A protein surface that mixes charges with exposed hydrocarbon poses a chemical problem: a binder must cover the nonpolar parts while replacing the water it strips from the polar ones. The surface here belonged to an anti-sigma factor from Actinomycetes, possibly a single domain of it, and the binder was an antibody Fv. All structures and binding effects described came from computation rather than experiment.

Target sequence: MLILLAACGGDDPGTTTTAPGEATQKYPDVIDVTVTEEPGGTYRFDVTISSPYDTPERYADAWRVITPDGEQLGIRELLHDHAAEQPFTRSLGGVEIPDGVSTVVVEGRDLVNGWGGATVEVEVSS

Starting Fv: VH: EVQLLESGGGLVQPGGSLRLSCAASGFTFDEFPMNWVRQAPGKGLEWVSSISVGSDYTYYADSVKGRFTISRDNSKNTLYLQMNSLRAEDTAVYYCAGLSDESLEYVWGQGTTVTVSS VL: DIQMTQSPSSLSASVGDRVTITCRSSQRIGYFLNWYQQKPGKAPKLLIFVTDRLQSGVPSRFRGSGSETDFTLTISGLQPEDSATYYCQQFSPISWTFGGGTKVEIK

The prefixes H: and L: mark the heavy and light chains, each numbered sequentially, and residues without a prefix belong to the target. The site comprised strands bearing Asp61, Arg76, Glu77 and Arg90, together with loops bearing Pro56 to Tyr59 and Leu78 to His82. Each candidate was made from the current lead, initially the starting Fv, and compared with it.

## Candidate 1: Two heavy-chain loops

With H:P33N + H:D101L, predicted binding was much weaker. In the starting Fv, H:Pro33 of CDR-H1 lay against His80. H:Asp101 of CDR-H3 formed salt bridges with Arg76 and Arg90 and hydrogen bonds with His82 and the Leu79 backbone. Leucine can make none of these side-chain bonds, a plausible reason why the candidate could not be placed reliably on the target, although the proline replacement may have contributed.

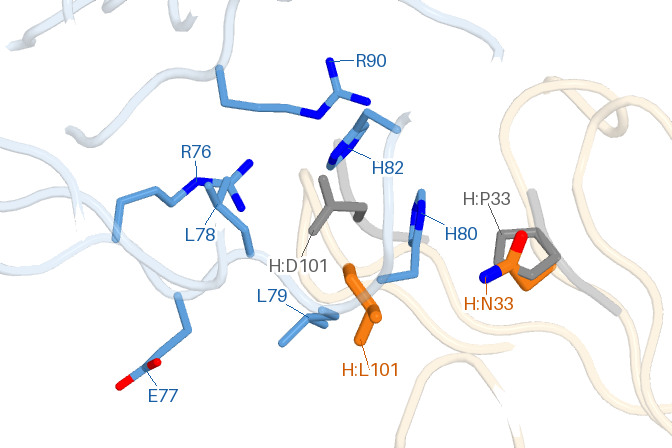
H:P33N + H:D101L overlaid on the earlier pose near Arg76, His80 and Arg90, with old side chains gray, new ones orange and target residues blue. These views use one predicted model apiece and draw its polar contacts as dashes; a bond that most other predictions lack is treated as absent in the text.

## Candidate 2: The CDR-L3 proline

L:P93A on its own made predicted binding much weaker. The ring of L:Pro93 had nestled against Pro56, Tyr59 and His80, bridging both target loops, and with alanine no dependable binding position emerged. Alanine offers less nonpolar surface and leaves the backbone freer, so the proline probably supplied both fit and loop shape.

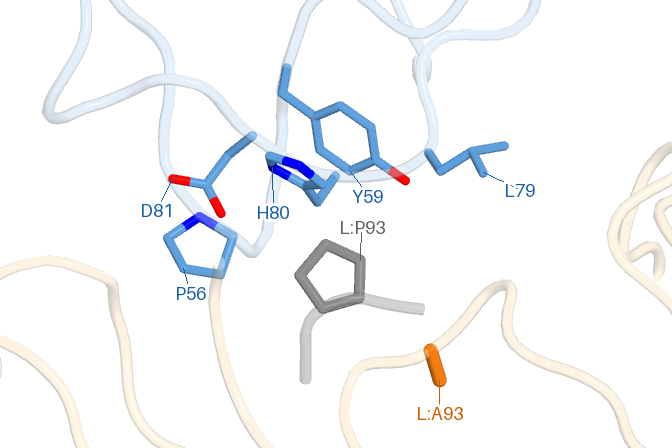
L:P93A superimposed on the earlier pose beside Pro56, Tyr59 and His80.

## Candidate 3: Side-chain length in CDR-H3

Predicted binding was weaker for H:L99A + H:D101E. H:Leu99 had touched Leu79 and His80, which alanine no longer reached consistently. Glutamate at H:101 retained the bonds to Arg90, His82 and the Leu79 backbone but lost the Arg76 salt bridge and the His80 contact. H:Leu104 also parted from Arg76. Either the smaller hydrophobe or the longer acid could have accounted for the decline.

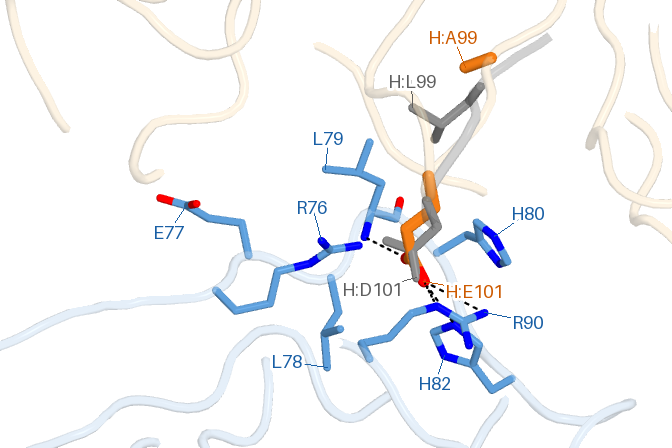
H:L99A + H:D101E with Arg76, Leu79, His80, His82 and Arg90.

## Candidate 4: CDR-H3 position 102

The replacement H:E102L gave stronger predicted binding. Despite the nearby arginines, H:Glu102 had formed no salt bridge, only a backbone hydrogen bond to Arg76. Leucine instead rested against Arg90. An arginine has a hydrocarbon stem as well as a charged tip, and covering it was probably worth more than carrying an unpaired acid. This candidate became the current lead.

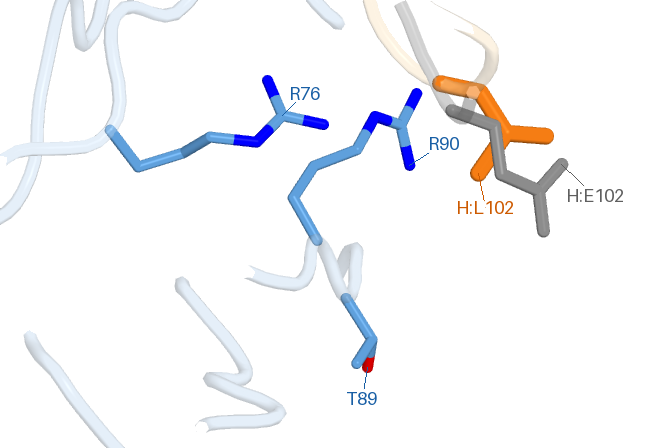
H:E102L next to Arg76, Thr89 and Arg90.

## Candidate 5: A hydroxyl at position 101

H:D101T left predicted binding much weaker, and the position of the Fv became uncertain. In the current lead, the aspartate paired with Arg90 and hydrogen-bonded to His80, His82 and the Leu79 backbone. Threonine is polar, but it is neutral and branched close to the main chain. This single replacement isolated the importance of H:Asp101 and suggested that a hydroxyl could not stand in for its carboxylate.

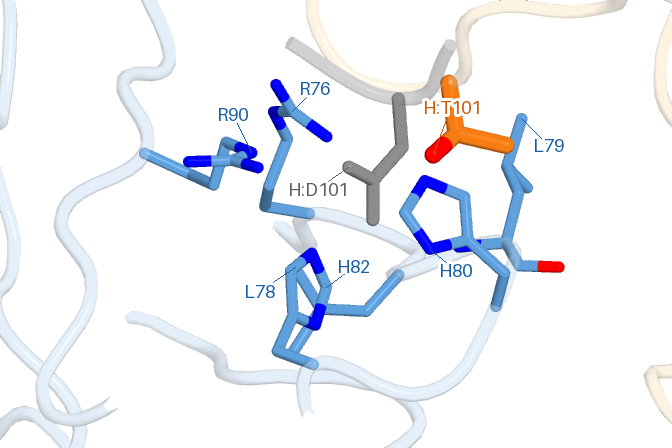
H:D101T laid over the earlier pose among Arg76, His80, His82 and Arg90.

## Candidate 6: Two replacements that preserve charge

For H:D101E + L:R28K, predicted binding was much weaker. Glutamate formed a salt bridge with Arg76, but the Arg90 salt bridge and the hydrogen bonds to both histidines disappeared. Neither residue at L:28, in CDR-L1, engaged the target consistently, which made the glutamate the likelier cause. Here, as in candidate 3, the extra methylene seemed to allow only part of the aspartate's network.

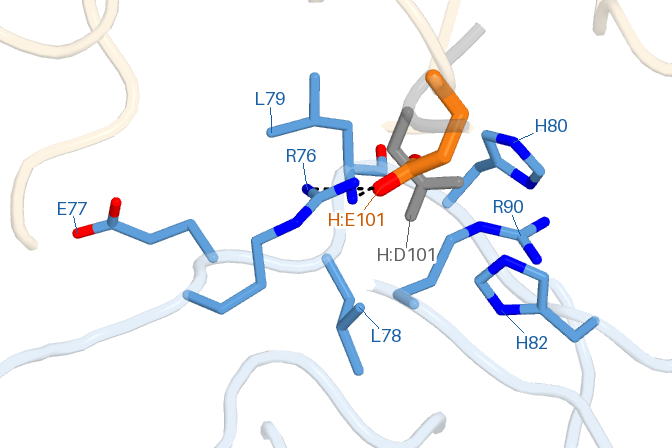
H:D101E with Arg76, Leu79, His80, His82 and Arg90.

## Candidate 7: CDR-H2 and CDR-L3

Combining H:Y57I + L:P93H resulted in much weaker predicted binding. H:Tyr57 had covered Thr55 and Pro56, while L:Pro93 met Pro56, Tyr59 and His80. Both rings around Pro56 were thus exchanged at once, and no trustworthy complex was obtained. Given candidate 2, losing the proline may have been enough, leaving the effect of isoleucine unknown.

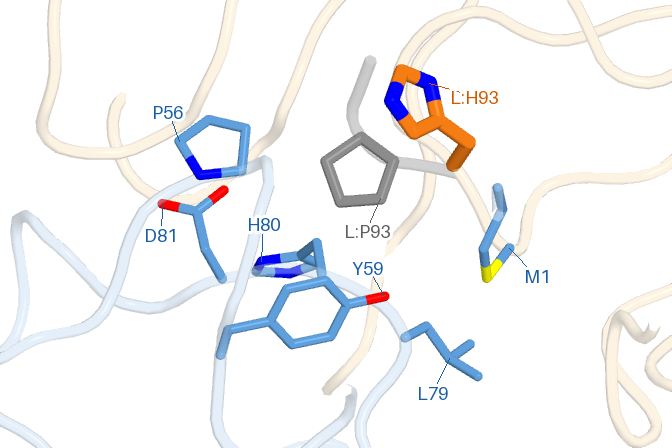
L:P93H superimposed on the earlier pose near Pro56, Tyr59 and His80.

## Candidate 8: An aromatic ring in CDR-L1

Predicted binding was essentially unchanged by L:R28F. Neither arginine nor phenylalanine maintained contact with the target, so even this large chemical change apparently had little to act on. The current lead kept its arginine.

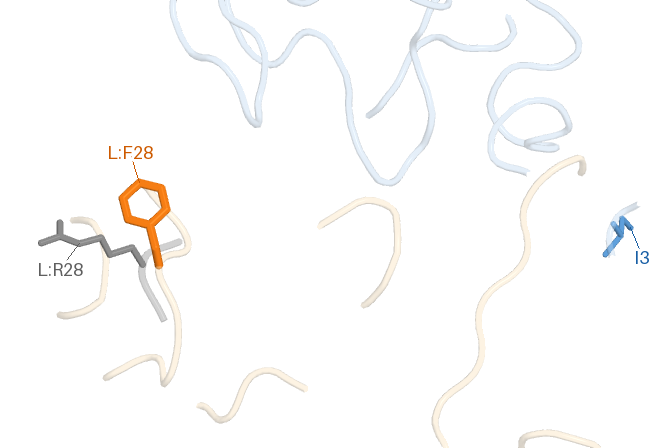
L:R28F shown with Ile3 of the target.

## Candidate 9: Exchanging tyrosine and phenylalanine

With H:Y106F + L:Y31F + L:F32Y, predicted binding was stronger. L:Phe32 had lain against Glu77 and Leu79, whereas the new tyrosine hydrogen-bonded to Asp61. Position L:31 only grazed Glu77 with either ring, and H:106, in CDR-H3, had no persistent contact before or after. Elsewhere, H:Tyr59 lost its packing against Glu57.

A hydroxyl that finds a polar partner offered a reasonable explanation for the gain, but the replacements were not tested separately. All three passed into the current lead.

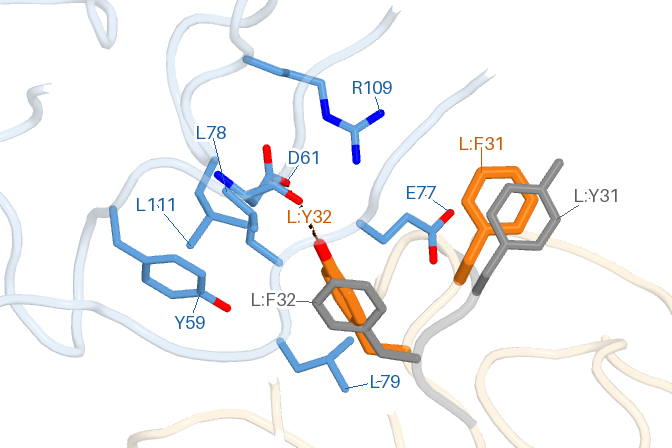
L:Y31F + L:F32Y near Tyr59, Asp61, Glu77 and Leu79.

## Candidate 10: Both CDR3 loops

H:L102F + L:F91P + L:P93T produced much weaker predicted binding, with no well-defined complex. In the current lead, H:Leu102 touched Arg90 and bonded to Arg76 through its backbone, L:Phe91 covered Leu79, and L:Pro93 spanned the two target loops. Removing one proline and introducing another could have reshaped CDR-L3, besides taking an aromatic ring away from Leu79. The share due to phenylalanine at H:102 could not be judged.

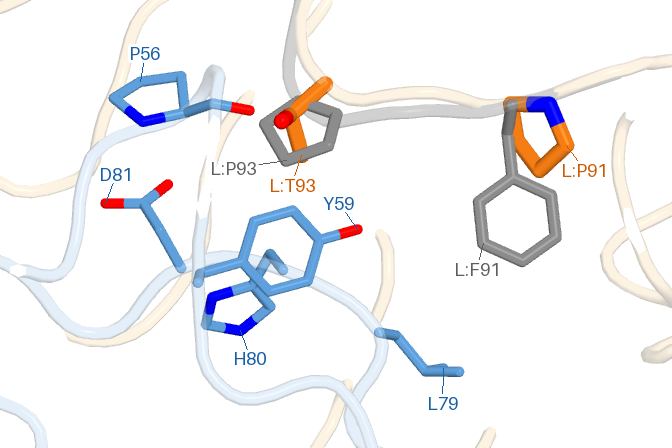
L:F91P + L:P93T overlaid on the earlier pose beside Pro56, Tyr59, Leu79 and His80.

## Candidate 11: CDR-H3 position 104

Predicted binding became weaker with H:L104P. The leucine had leaned on Arg76 and Leu79, and proline held on to neither. The effect spread to H:Asp101, which lost its backbone hydrogen bond to Arg76 and its packing against Leu78 and His80. A new contact between H:Phe32 and His80 did not compensate. Proline's restricted backbone may have distorted the loop that presented the aspartate.

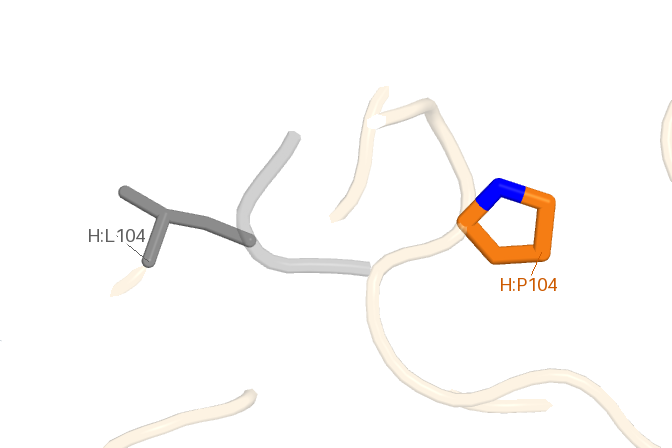
H:L104P with the old binder laid onto the new pose, where no target residue is near enough to be drawn.

## Candidate 12: Positions H:101 and L:94

The pair H:D101L + L:I94H made predicted binding much weaker, and the Fv found no reliable placement. Leucine again removed the carboxylate that engaged Arg76, Arg90 and His82. In CDR-L3, histidine replaced an isoleucine that had touched Pro56 and Glu57. Losing the aspartate was probably sufficient, so little could be learned about L:94.

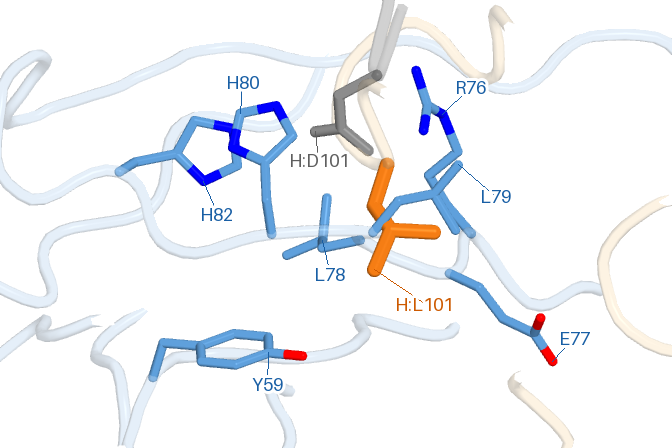
H:D101L superimposed on the earlier pose near Arg76, Leu79, His80 and His82.

## Candidate 13: CDR-H1 and CDR-L2

For H:P33V + L:R53K, predicted binding was much weaker. The Fv adopted a different orientation, in which valine did not keep the proline's contact with His80. L:Arg53 had formed a salt bridge with Glu77, but the lysine merely brushed another patch, comprising Leu73, Gly74 and Leu92 to Val95. These contacts did not reveal which replacement had caused the shift.

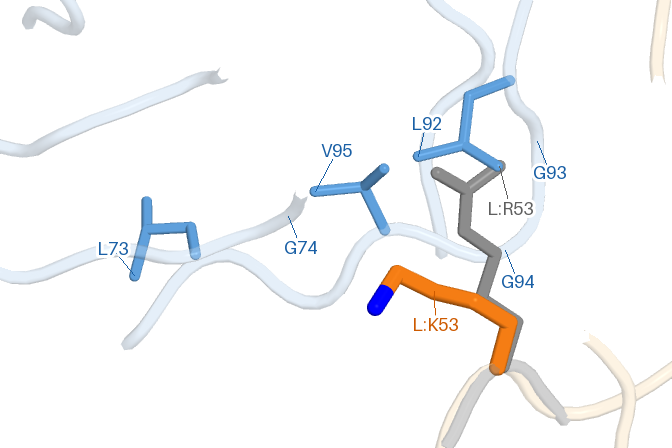
L:R53K with the old binder laid onto the new pose, beside Leu73, Gly74 and Leu92 to Val95.

## Candidate 14: Glycine and lysine in the heavy chain

Much weaker predicted binding followed H:P33G + H:S100K, and the arrangement of the complex was unresolved. Glycine removed the ring that had met His80 and probably loosened CDR-H1. H:Ser100 had made only glancing contact with Leu79, and lysine added bulk and positive charge next to H:Asp101, near the target's arginines. Either change could have been disruptive.

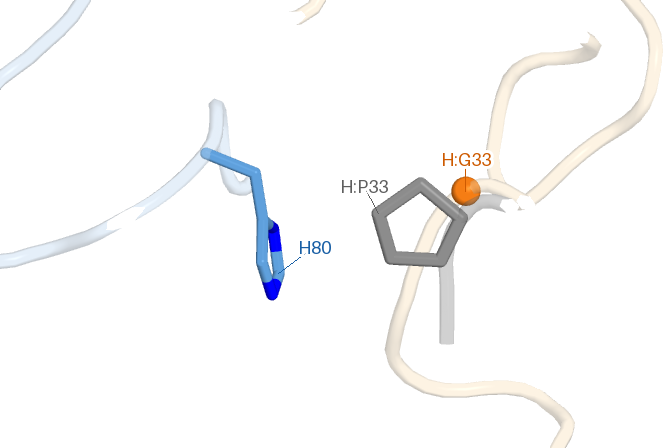
H:P33G laid over the earlier pose next to His80.

## Candidate 15: Two positions in CDR-L2

L:T51V + L:R53K gave stronger predicted binding and became the current lead. Lysine preserved the salt bridge to Glu77, and neither threonine nor valine at L:51 had a lasting target contact, so the contacts did not explain the gain. Since lysine was accommodated here, H:P33V became the likelier source of the shift in candidate 13.

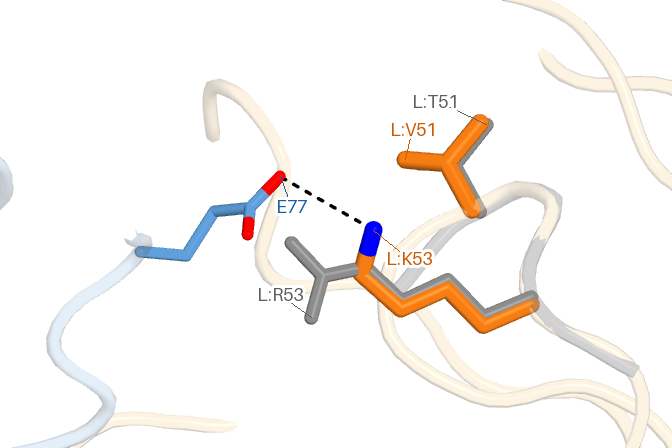
L:T51V + L:R53K with Glu77.

## The resulting design

The best design was candidate 15, which carried H:E102L + H:Y106F + L:Y31F + L:F32Y + L:T51V + L:R53K. Its predicted binding was much stronger than that of the starting Fv, and its interface was modelled with confidence. In this model H:Phe106 reached Leu79 and L:Phe31 rested on Glu77. L:Tyr32 hydrogen-bonded to Tyr59 and the Leu78 backbone instead of Asp61, so its exact partner remained uncertain.

Final Fv: VH: EVQLLESGGGLVQPGGSLRLSCAASGFTFDEFPMNWVRQAPGKGLEWVSSISVGSDYTYYADSVKGRFTISRDNSKNTLYLQMNSLRAEDTAVYYCAGLSDLSLEFVWGQGTTVTVSS VL: DIQMTQSPSSLSASVGDRVTITCRSSQRIGFYLNWYQQKPGKAPKLLIFVVDKLQSGVPSRFRGSGSETDFTLTISGLQPEDSATYYCQQFSPISWTFGGGTKVEIK

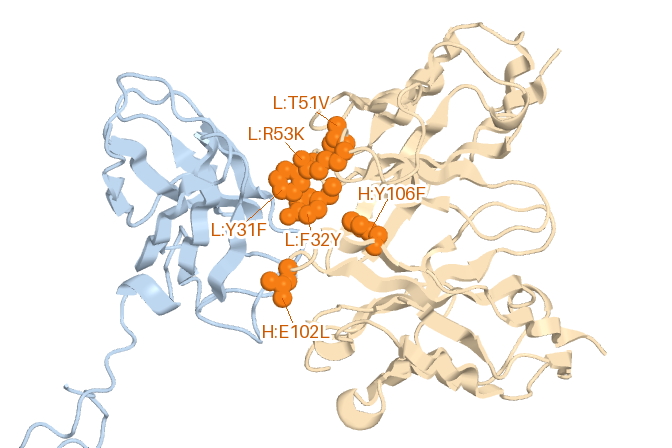
The whole final complex, with the target pale blue, the binder pale orange and side chains that differ from the start as orange spheres.

## What the target asked of a binder

The predictions favored a short acid, aspartate, at H:101, among Arg76, Arg90, His80 and His82. Around it they favored nonpolar side chains: leucine at H:102 against Arg90, leucine at H:104 against Arg76, and H:Leu99, H:Phe106, L:Val50 and L:Phe91 surrounding Leu79. Proline was preferred at L:93 and, on less direct evidence, at H:33, both against His80. H:Tyr57, H:Tyr59 and L:Ile94 covered Pro56 in the best design, where tyrosine at L:32 supplied hydrogen bonds and a positive charge at L:53 answered Glu77.

The changes to avoid, by the same predictions, were neutralizing or lengthening the acid at H:101, replacing either interface proline, and putting proline at H:104. The evidence was firmest for H:101, H:102, H:104 and L:93, where single replacements altered predicted binding.